Side-chain swaps in a nanobody against a Methanobacterium HEAT repeat protein

The target, a PBS lyase HEAT domain repeat-containing protein from Methanobacterium (possibly just one domain of it): MEMDEKDVAGLIENLNDPDWDVRNYIADILVKIGEPAINPLIKALKNDDLDIRMEAARVLGRIGNKKALTPLIGALKDEDVNFRKQAASAINKIIDKGTVPK

The starting binder, a 125-residue nanobody: QVQLVESGGGLVQAGGSLRLSCAASGRTVSTYAKGWFRQAPGKEREFVAAISRSDGSTYYADSVKGRFTISRDNAKNTVYLQMNSLKPEDTAVYYCAALKLYDGGDRIIPVAKYWGQGTQVTVSS

Here is the predicted structure of the unmutated complex.
């Protein structure tokens, strides 16, 4: 059963919650969805809302798919220092997963 | 609507202690984490400490670990920073903040959304 693109977008739109636990719960769902969430999350790296950009980067790092590397490297040029830090952290996580033997 | 009012700053000799307080008011801060940043003359504002709203977990900058303790009193909507073993390099304006915490992997990324006016801490040698 594949997730509707609208349902994934709806989850992403709620990543701006002030509450750490709420954001983590939504992030856990997106990580469980996995591959279908990657392209929507990559798109969210350009969202006007900093909070959504921050969490999109974090979730992409958690998913660990190398498809996100080039978009995340692009995010290192963002004007917001906190988003640049989150993008760098996500890149690290993806690289770390790529060095672990299957 | 959101007010963060710091108090407790002052002049202290190296090795001394100070306790900063931050009274928070306004309905919009109830779900934000709270914390402290500081800005020394000619330097960028830097993170000092934060306390999570949901579970009370605490986070510290490396430069203050073991010397500073953040705590809260939810009944008074007040956050405290206990600063022990103060050094001249701790001299700064200390700002209370309402903030969102993001998981940055090995470290948290604190993003301040609301700021107080700041209180001066001066540590003489």
């Amino acid at each position: 059963m594949e997730m509707d693109e609208k349902d994934v977008a709806g989850l992403i739109e709620n990543l701006n919650d002030p509450d750490w636990d709420v954001r983590n719960y939504i992030a856990d769902i997106l990580v469980k969805i996995g591959e279908p969430a990657i392209n929507p999350l990559i798109k969210a790296l350009k969202n006007d809302d900093l909070d959504i950009r921050m969490e999109a980067a974090r979730v992409l790092g958690r998913i660990g798919n190398k498809k996100a590397l080039t978009p995340l490297i692009g995010a290192l040029k963002d004007e917001d220092v906190n988003f640049r830090k989150q993008a760098a952290s996500a890149i690290n996580k993806i690289i770390d997963k790529g060095t672990v033997p299957k | 609507q959101v007010q963060l009012v710091e108090s407790g700053g002052g002049l202290v000799q190296a090795g001394g202690s100070l306790r900063l307080s931050c009274a928070a008011s306004g309905r919009t801060v109830s779900t934000y984490a709270k914390g402290w940043f500081r800005q020394a003359p000619g330097k960028e504002r830097e993170f000092v400490a934060a306390i999570s709203r949901s579970d009370g977990s605490t986070y510290y900058a490396d430069s203050v670990k073991g010397r500073f303790t953040i705590s809260r009193d939810n009944a008074k909507n007040t956050v405290y920073l206990q600063m022990n073993s103060l050094k001249p390099e701790d001299t700064a304006v200390y700002y209370c903040a309402a903030l969102k915490l993001y998981d940055g992997g090995d470290r948290i990324i604190p993003v301040a959304k609301y700021w107080g006016q700041g209180t001066q801490v001066t540590v003489s040698s």

The site is mostly helical. It includes the target's nonpolar W20 and M54, acidic D51 and E55, basic R23, R58 and K85, and polar N82, Q86 and S89, along with P18 in a loop. The nanobody meets it mainly through CDR3, with smaller contacts from CDR1 and CDR2. Numbering is sequential along each chain and follows no antibody scheme.

All structures and binding outcomes here are computed, not measured. Every swap is made in the binder, and each design is compared with the reference, the best design so far, beginning with the starting nanobody.

Design 1. Y102A changes a CDR3 tyrosine that lies against the target's R23, D51, M54 and E55 and hydrogen-bonds to D51. How does this swap change predicted binding? Result: It erodes binding severely, and the reference stays. The variant cannot be placed reliably on the target. Alanine has neither the ring nor the hydroxyl, so it probably leaves a gap and deprives the target's D51 of a partner.

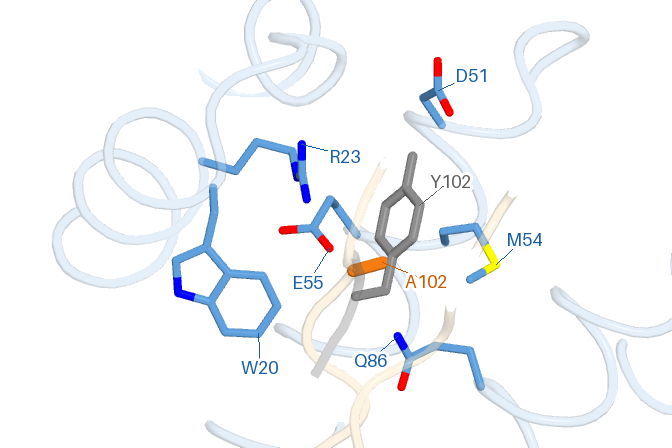
Y102A, laid onto the reference pose near the target's R23, D51, M54 and E55, with the old side chain gray, the new one orange and target residues blue. Here and below, any dashes link polar atoms that lie close in one sampled model; some don't hold up in repeat predictions, and the text doesn't count them.

Design 2. V111T changes a CDR3 valine that rests against the target's N82. Is the binder predicted to bind better or worse than the reference? Result: Worse, so V111 stays. The modelled pose is too uncertain to give new contacts. Threonine has nearly the shape of valine but trades a methyl for a hydroxyl, which suggests that this spot prefers a nonpolar surface.

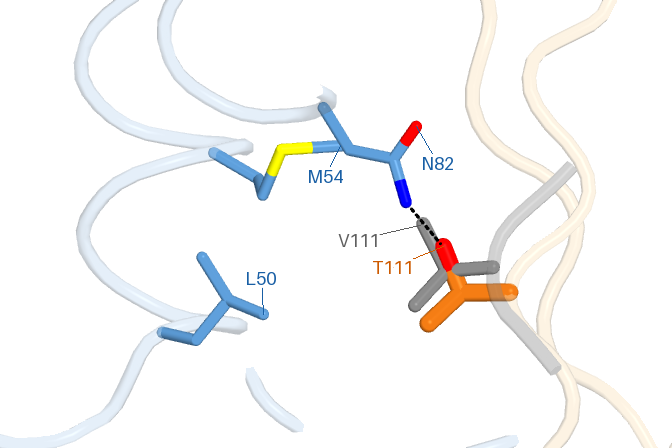
V111T beside the target's L50, M54 and N82.

Design 3. L101S and G105L come together in CDR3. L101 packs against the target's W20 and hydrogen-bonds through its backbone to the target's R23, while G105 only grazes the target's S89. With these as the only differences, would predicted binding remain the same? Result: No, it would fall steeply, and neither swap is kept. No trustworthy pose emerges. Serine may strip nonpolar cover from the tryptophan, or leucine may hinder the loop where glycine was; the pair does not tell us which.

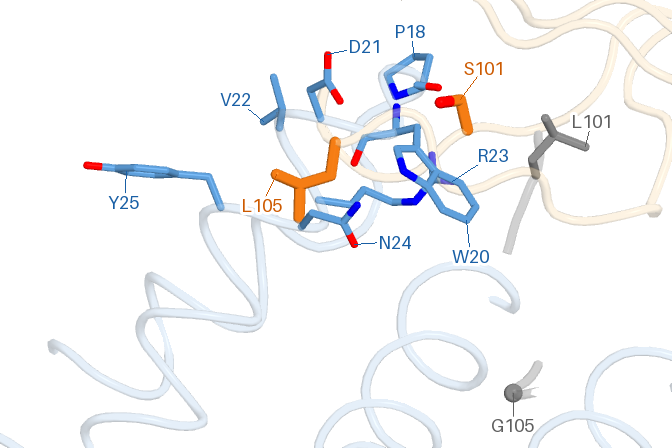
L101S and G105L, laid onto the reference pose, with the target's P18, W20, D21 and R23 among the residues drawn.

Design 4. S54P changes a CDR2 serine that hydrogen-bonds to the target's D21. With this variant, does the modelled binder hold onto the target any differently? Result: Yes, it loses hold, and S54 stays. Its placement on the target is uncertain. Proline cannot donate a hydrogen bond and restricts the backbone, and either could account for the loss.

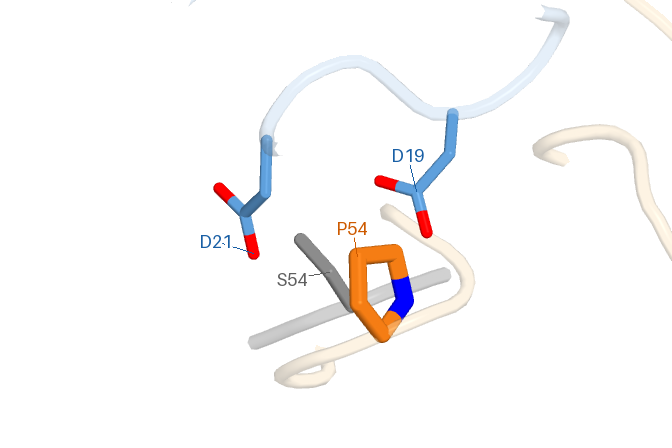
S54P near the target's D19 and D21.

Design 5. K100R changes a CDR3 lysine that forms a salt bridge with the target's D51, packs against its P18 and D51, and hydrogen-bonds to the backbone of its N16. What does the swap do to predicted binding? Result: It boosts binding, and this design becomes the reference. Arginine keeps all those contacts, although it brings its charge close to the target's positive R23. Elsewhere, the binder's S54 loses its bond to the target's D21, and the binder's D103 leaves the target's W20. The contacts do not clearly explain the gain, but the broad guanidinium group may span the acid and the backbone more easily than lysine's single amine.

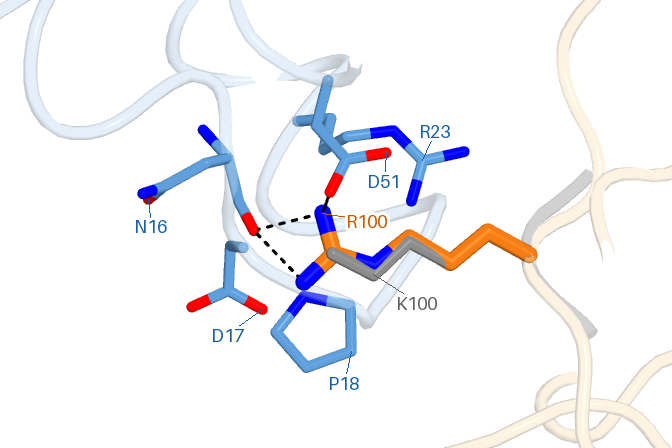
K100R among the target's N16, P18, R23 and D51.

Design 6. G105Y puts a large aromatic side chain where the CDR3 glycine just brushes the target's S89. Does this leave predicted binding better or worse? Result: Neither; it looks about equal, and G105 stays. Tyrosine lies along the target's S89, N92, K93 and D96, hydrogen-bonding to D96 and, through its backbone, to S89. The binder's D103 also gains a salt bridge with the target's R58. However, the binder's Y102 stops packing against the target's D51, and the binder's G104 loses its backbone bond to the target's S89. The gains and losses may cancel, so a larger contact area need not mean a better design.

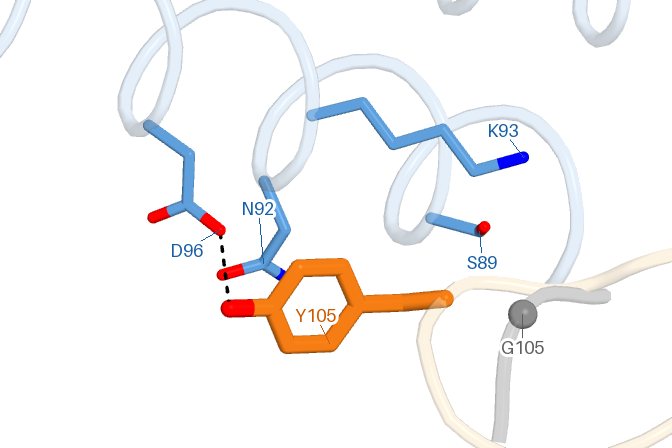
G105Y alongside the target's S89, N92, K93 and D96.

Design 7. I109L changes a CDR3 isoleucine nestled against the target's M54, N82, K85 and Q86. If this were the only difference from the reference, would predicted binding remain the same? Result: No, it would increase, and the new reference carries R100 and L109. Leucine packs against the target's M54, K85 and Q86. The neighbouring binder residue, P110, gains a backbone hydrogen bond to the target's N82, and the binder's L101 picks up packing on the target's W20. Leucine branches farther from the backbone than isoleucine, which may let the loop settle more comfortably while keeping the methionine covered.

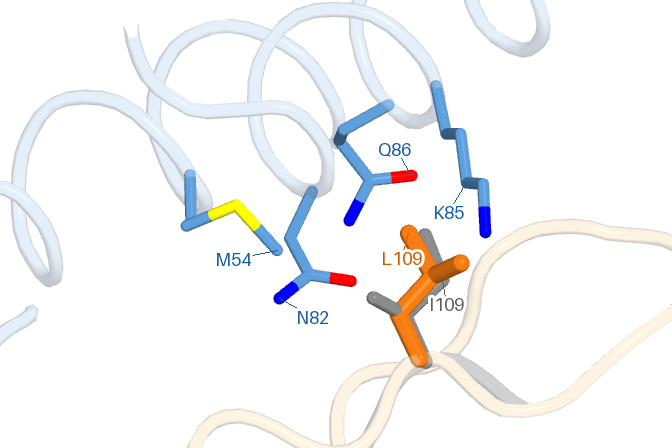
I109L against the target's M54, N82, K85 and Q86.

Design 8. P110L changes the CDR3 proline whose backbone now hydrogen-bonds to the target's N82. If we swap it in, is the binder expected to hold on any differently? Result: Yes, its hold weakens, so P110 stays. Leucine makes only glancing contact with the target's N82, and the hydrogen bond is gone. Proline's rigid ring probably keeps the backbone oriented for that bond.

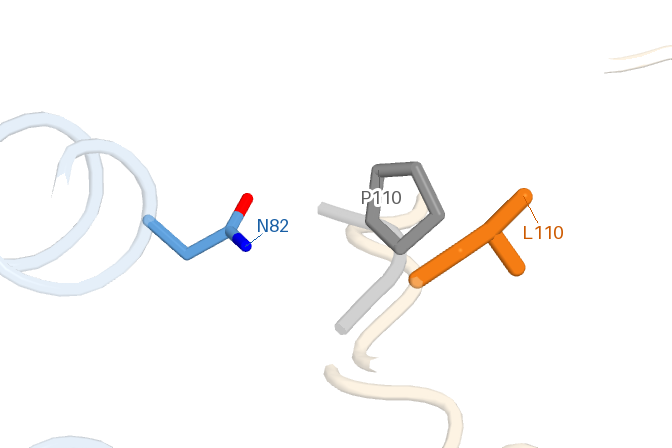
P110L next to the target's N82.

Design 9. L109N changes the leucine that packs against the target's M54, K85 and Q86. How is binding expected to respond? Result: It erodes sharply, and L109 stays. The model finds no dependable binding position. Asparagine is close to leucine in size, but its polar amide is probably a poor match for methionine and the carbon stems of lysine and glutamine.

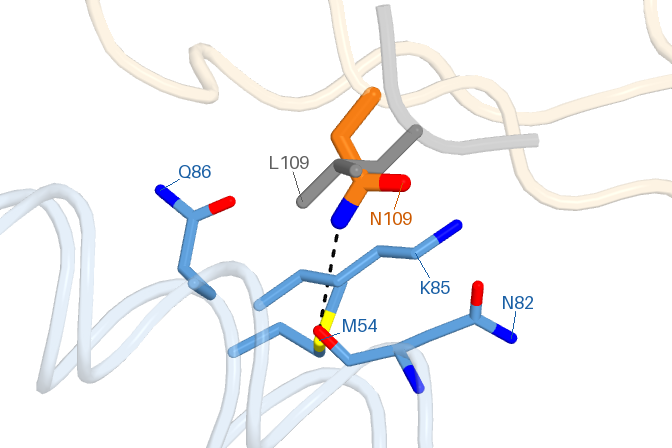
L109N with the target's M54, N82, K85 and Q86.

Design 10. L109E puts an acid in place of the same leucine, beside the target's M54, K85 and Q86. Is the modelled binding better or worse than that of the reference? Result: Far worse, and the reference is unchanged. Again the pose is unreliable. Although glutamate could in principle pair with the target's K85, the likely lesson is that this patch needs nonpolar packing and that burying a charge there is costly.

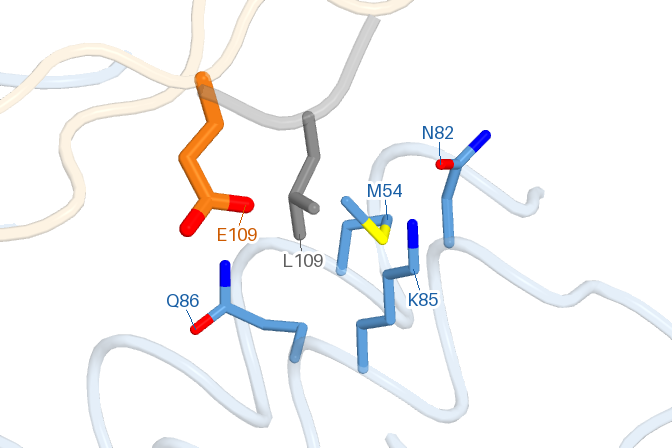
L109E with the target's M54, N82, K85 and Q86.

Design 11. Y102T changes the tyrosine that covers the target's R23, D51, M54 and E55 and hydrogen-bonds to D51. With this swap alone, would computed binding stay the same? Result: No, it would drop heavily, so Y102 stays. No convincing complex is predicted. Threonine has a hydroxyl too, but it is probably too short to reach the acid or fill the space left by the ring.

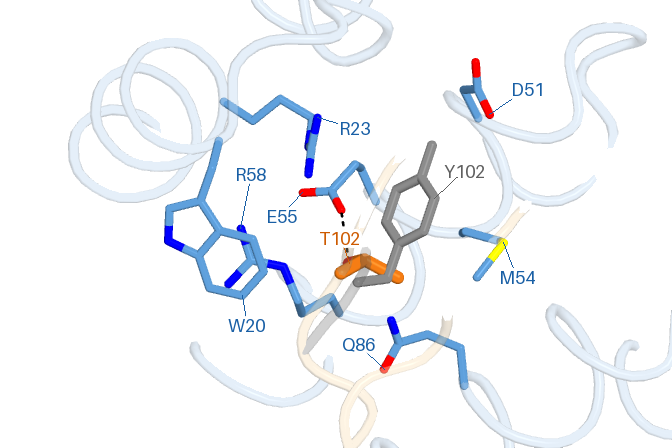
Y102T near the target's R23, D51, M54 and E55.

Design 12. R100K restores the original lysine, now alongside L109. R100 pairs with the target's D51, packs against its P18 and D51, bonds to its N16 backbone and sits near its R23. Does the modelled binder hold on any differently? Result: Yes, it loses hold, and R100 stays. Lysine makes the same favorable contacts without the close approach to R23, but the binder's R53 loses a salt bridge with the target's D19. The preference for arginine agrees with design 5, though the local contacts again fail to explain it.

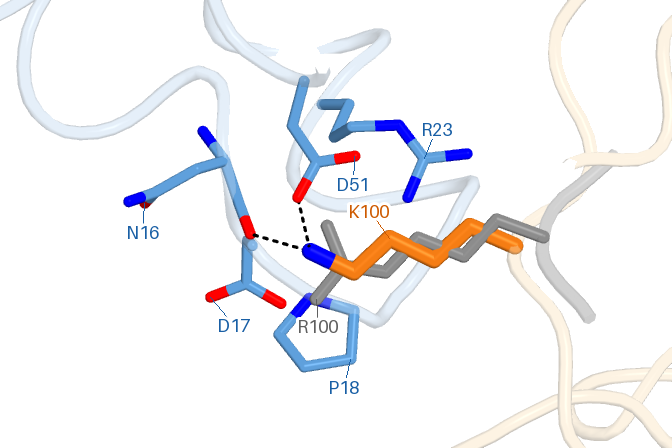
R100K among the target's N16, P18, R23 and D51.

Design 13. R100Y puts an uncharged ring in place of the arginine that contacts the target's N16, P18 and D51. What happens to predicted binding? Result: It erodes, and the swap is dropped. Tyrosine keeps the bond to the target's N16 backbone and the packing on P18 and D51, but cannot form the salt bridge. The binder's P110 also loses its bond to the target's N82. Packing and hydrogen bonding apparently do not make up for the missing positive charge.

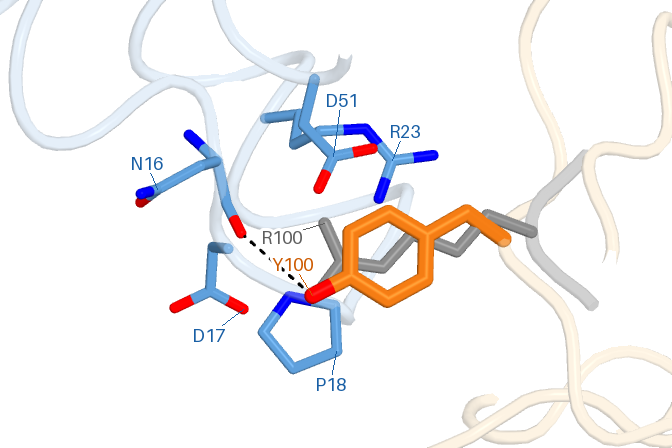
R100Y among the target's N16, P18, R23 and D51.

Design 14. G104D and L109I come together in CDR3. The G104 backbone hydrogen-bonds to the target's S89, and L109 packs against the target's M54, K85 and Q86. Does the pair leave predicted binding better or worse? Result: Much worse, and neither swap is kept. The variant has no well-defined pose. Design 7 already favors leucine over isoleucine, and aspartate may add strain or crowding where glycine was. G104D is never tested alone, so its share of the loss is unknown.

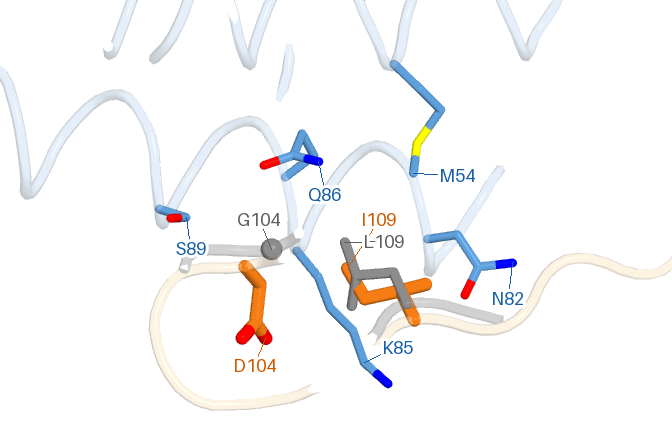
G104D and L109I with the target's M54, N82, K85, Q86 and S89.

Design 15. R100E reverses the charge of the residue that pairs with the target's D51 and lies near its N16, P18 and R23. Would predicted binding remain the same? Result: No, it would decrease greatly, and R100 stays. The model cannot settle on a pose. Repulsion from the target's D51 probably outweighs any attraction to its R23, consistent with the milder loss for neutral tyrosine.

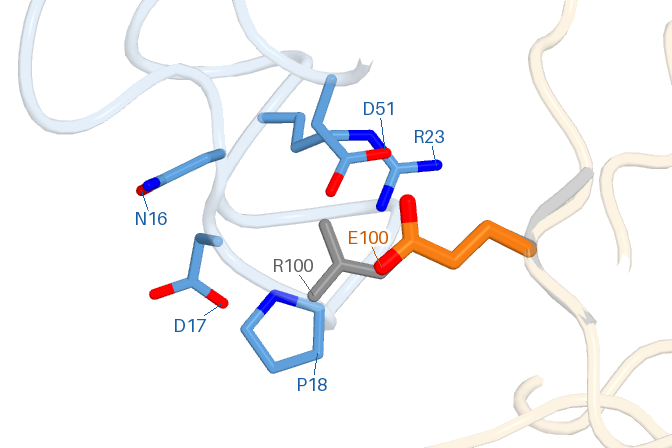
R100E, laid onto the reference pose near the target's N16, P18, R23 and D51.

Design 16. R53N in CDR2 comes with Y102H in CDR3. R53 forms a salt bridge with the target's D19, while Y102 packs against the target's R23, D51, M54 and E55 and hydrogen-bonds to D51. With both swaps in, does the modelled binder hold on any differently? Result: Yes, it holds on better, and both are carried forward. N53 gives up the salt bridge and just skims the target's P18. H102 no longer packs against the target's R23, but lies on its D51, M54 and E55 and hydrogen-bonds to both acids. The binder's V111 gains contact with the target's L50. Histidine's two ring nitrogens may suit the acidic pair while retaining the flat surface that alanine and threonine lack. Neither swap is tested alone, so the gain belongs to the pair.

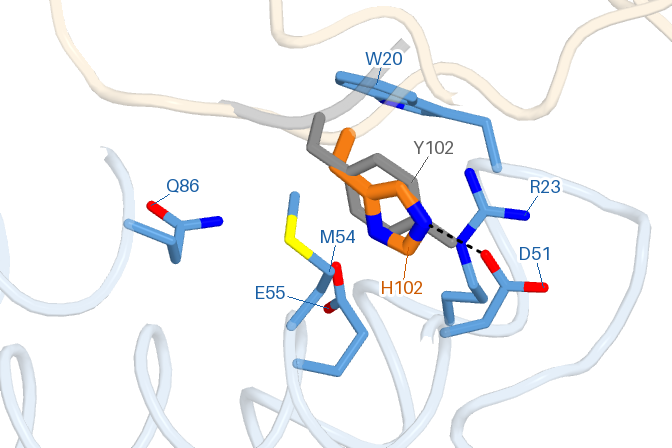
Y102H with the target's R23, D51, M54 and E55.

The best design overall is design 16, which carries R53N, K100R, Y102H and I109L. It has a confidently modelled interface and is predicted to bind far better than the starting nanobody.

Its sequence: QVQLVESGGGLVQAGGSLRLSCAASGRTVSTYAKGWFRQAPGKEREFVAAISNSDGSTYYADSVKGRFTISRDNAKNTVYLQMNSLKPEDTAVYYCAALRLHDGGDRILPVAKYWGQGTQVTVSS

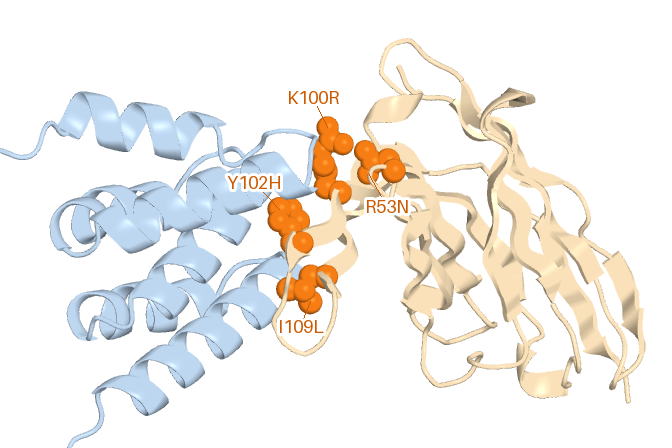
The whole final complex, with the target pale blue, the binder pale orange and the side chains that differ from the start as orange spheres.

What does this target want from a binder? The predictions favor a CDR3 that offers positive charge and hydrogen bonds around the target's D51 and E55, and nonpolar side chains around its M54. At binder position 102 they favor a ring that can hydrogen-bond, either tyrosine or, as tested with N53, histidine. At 100 they favor arginine, although in the final model it packs against the target's P18 and D51 without its earlier salt bridge or N16 bond. The binder's K113 still supplies a salt bridge to that aspartate.

On the nonpolar side, the predictions favor leucine at binder position 109 and valine at 111, with proline between them supporting a backbone bond to the target's N82. The binder's L101 and D103 cover the target's W20 and make backbone bonds to its R23 and Q86, respectively, though neither is tested alone.

The predictions argue against small side chains at binder position 102, an acid or neutral ring at 100, polar groups at 109 or 111, leucine at 110 and proline at 54. The pairs L101S with G105L and G104D with L109I are also disfavored, and tyrosine at 105 adds contacts with no predicted benefit.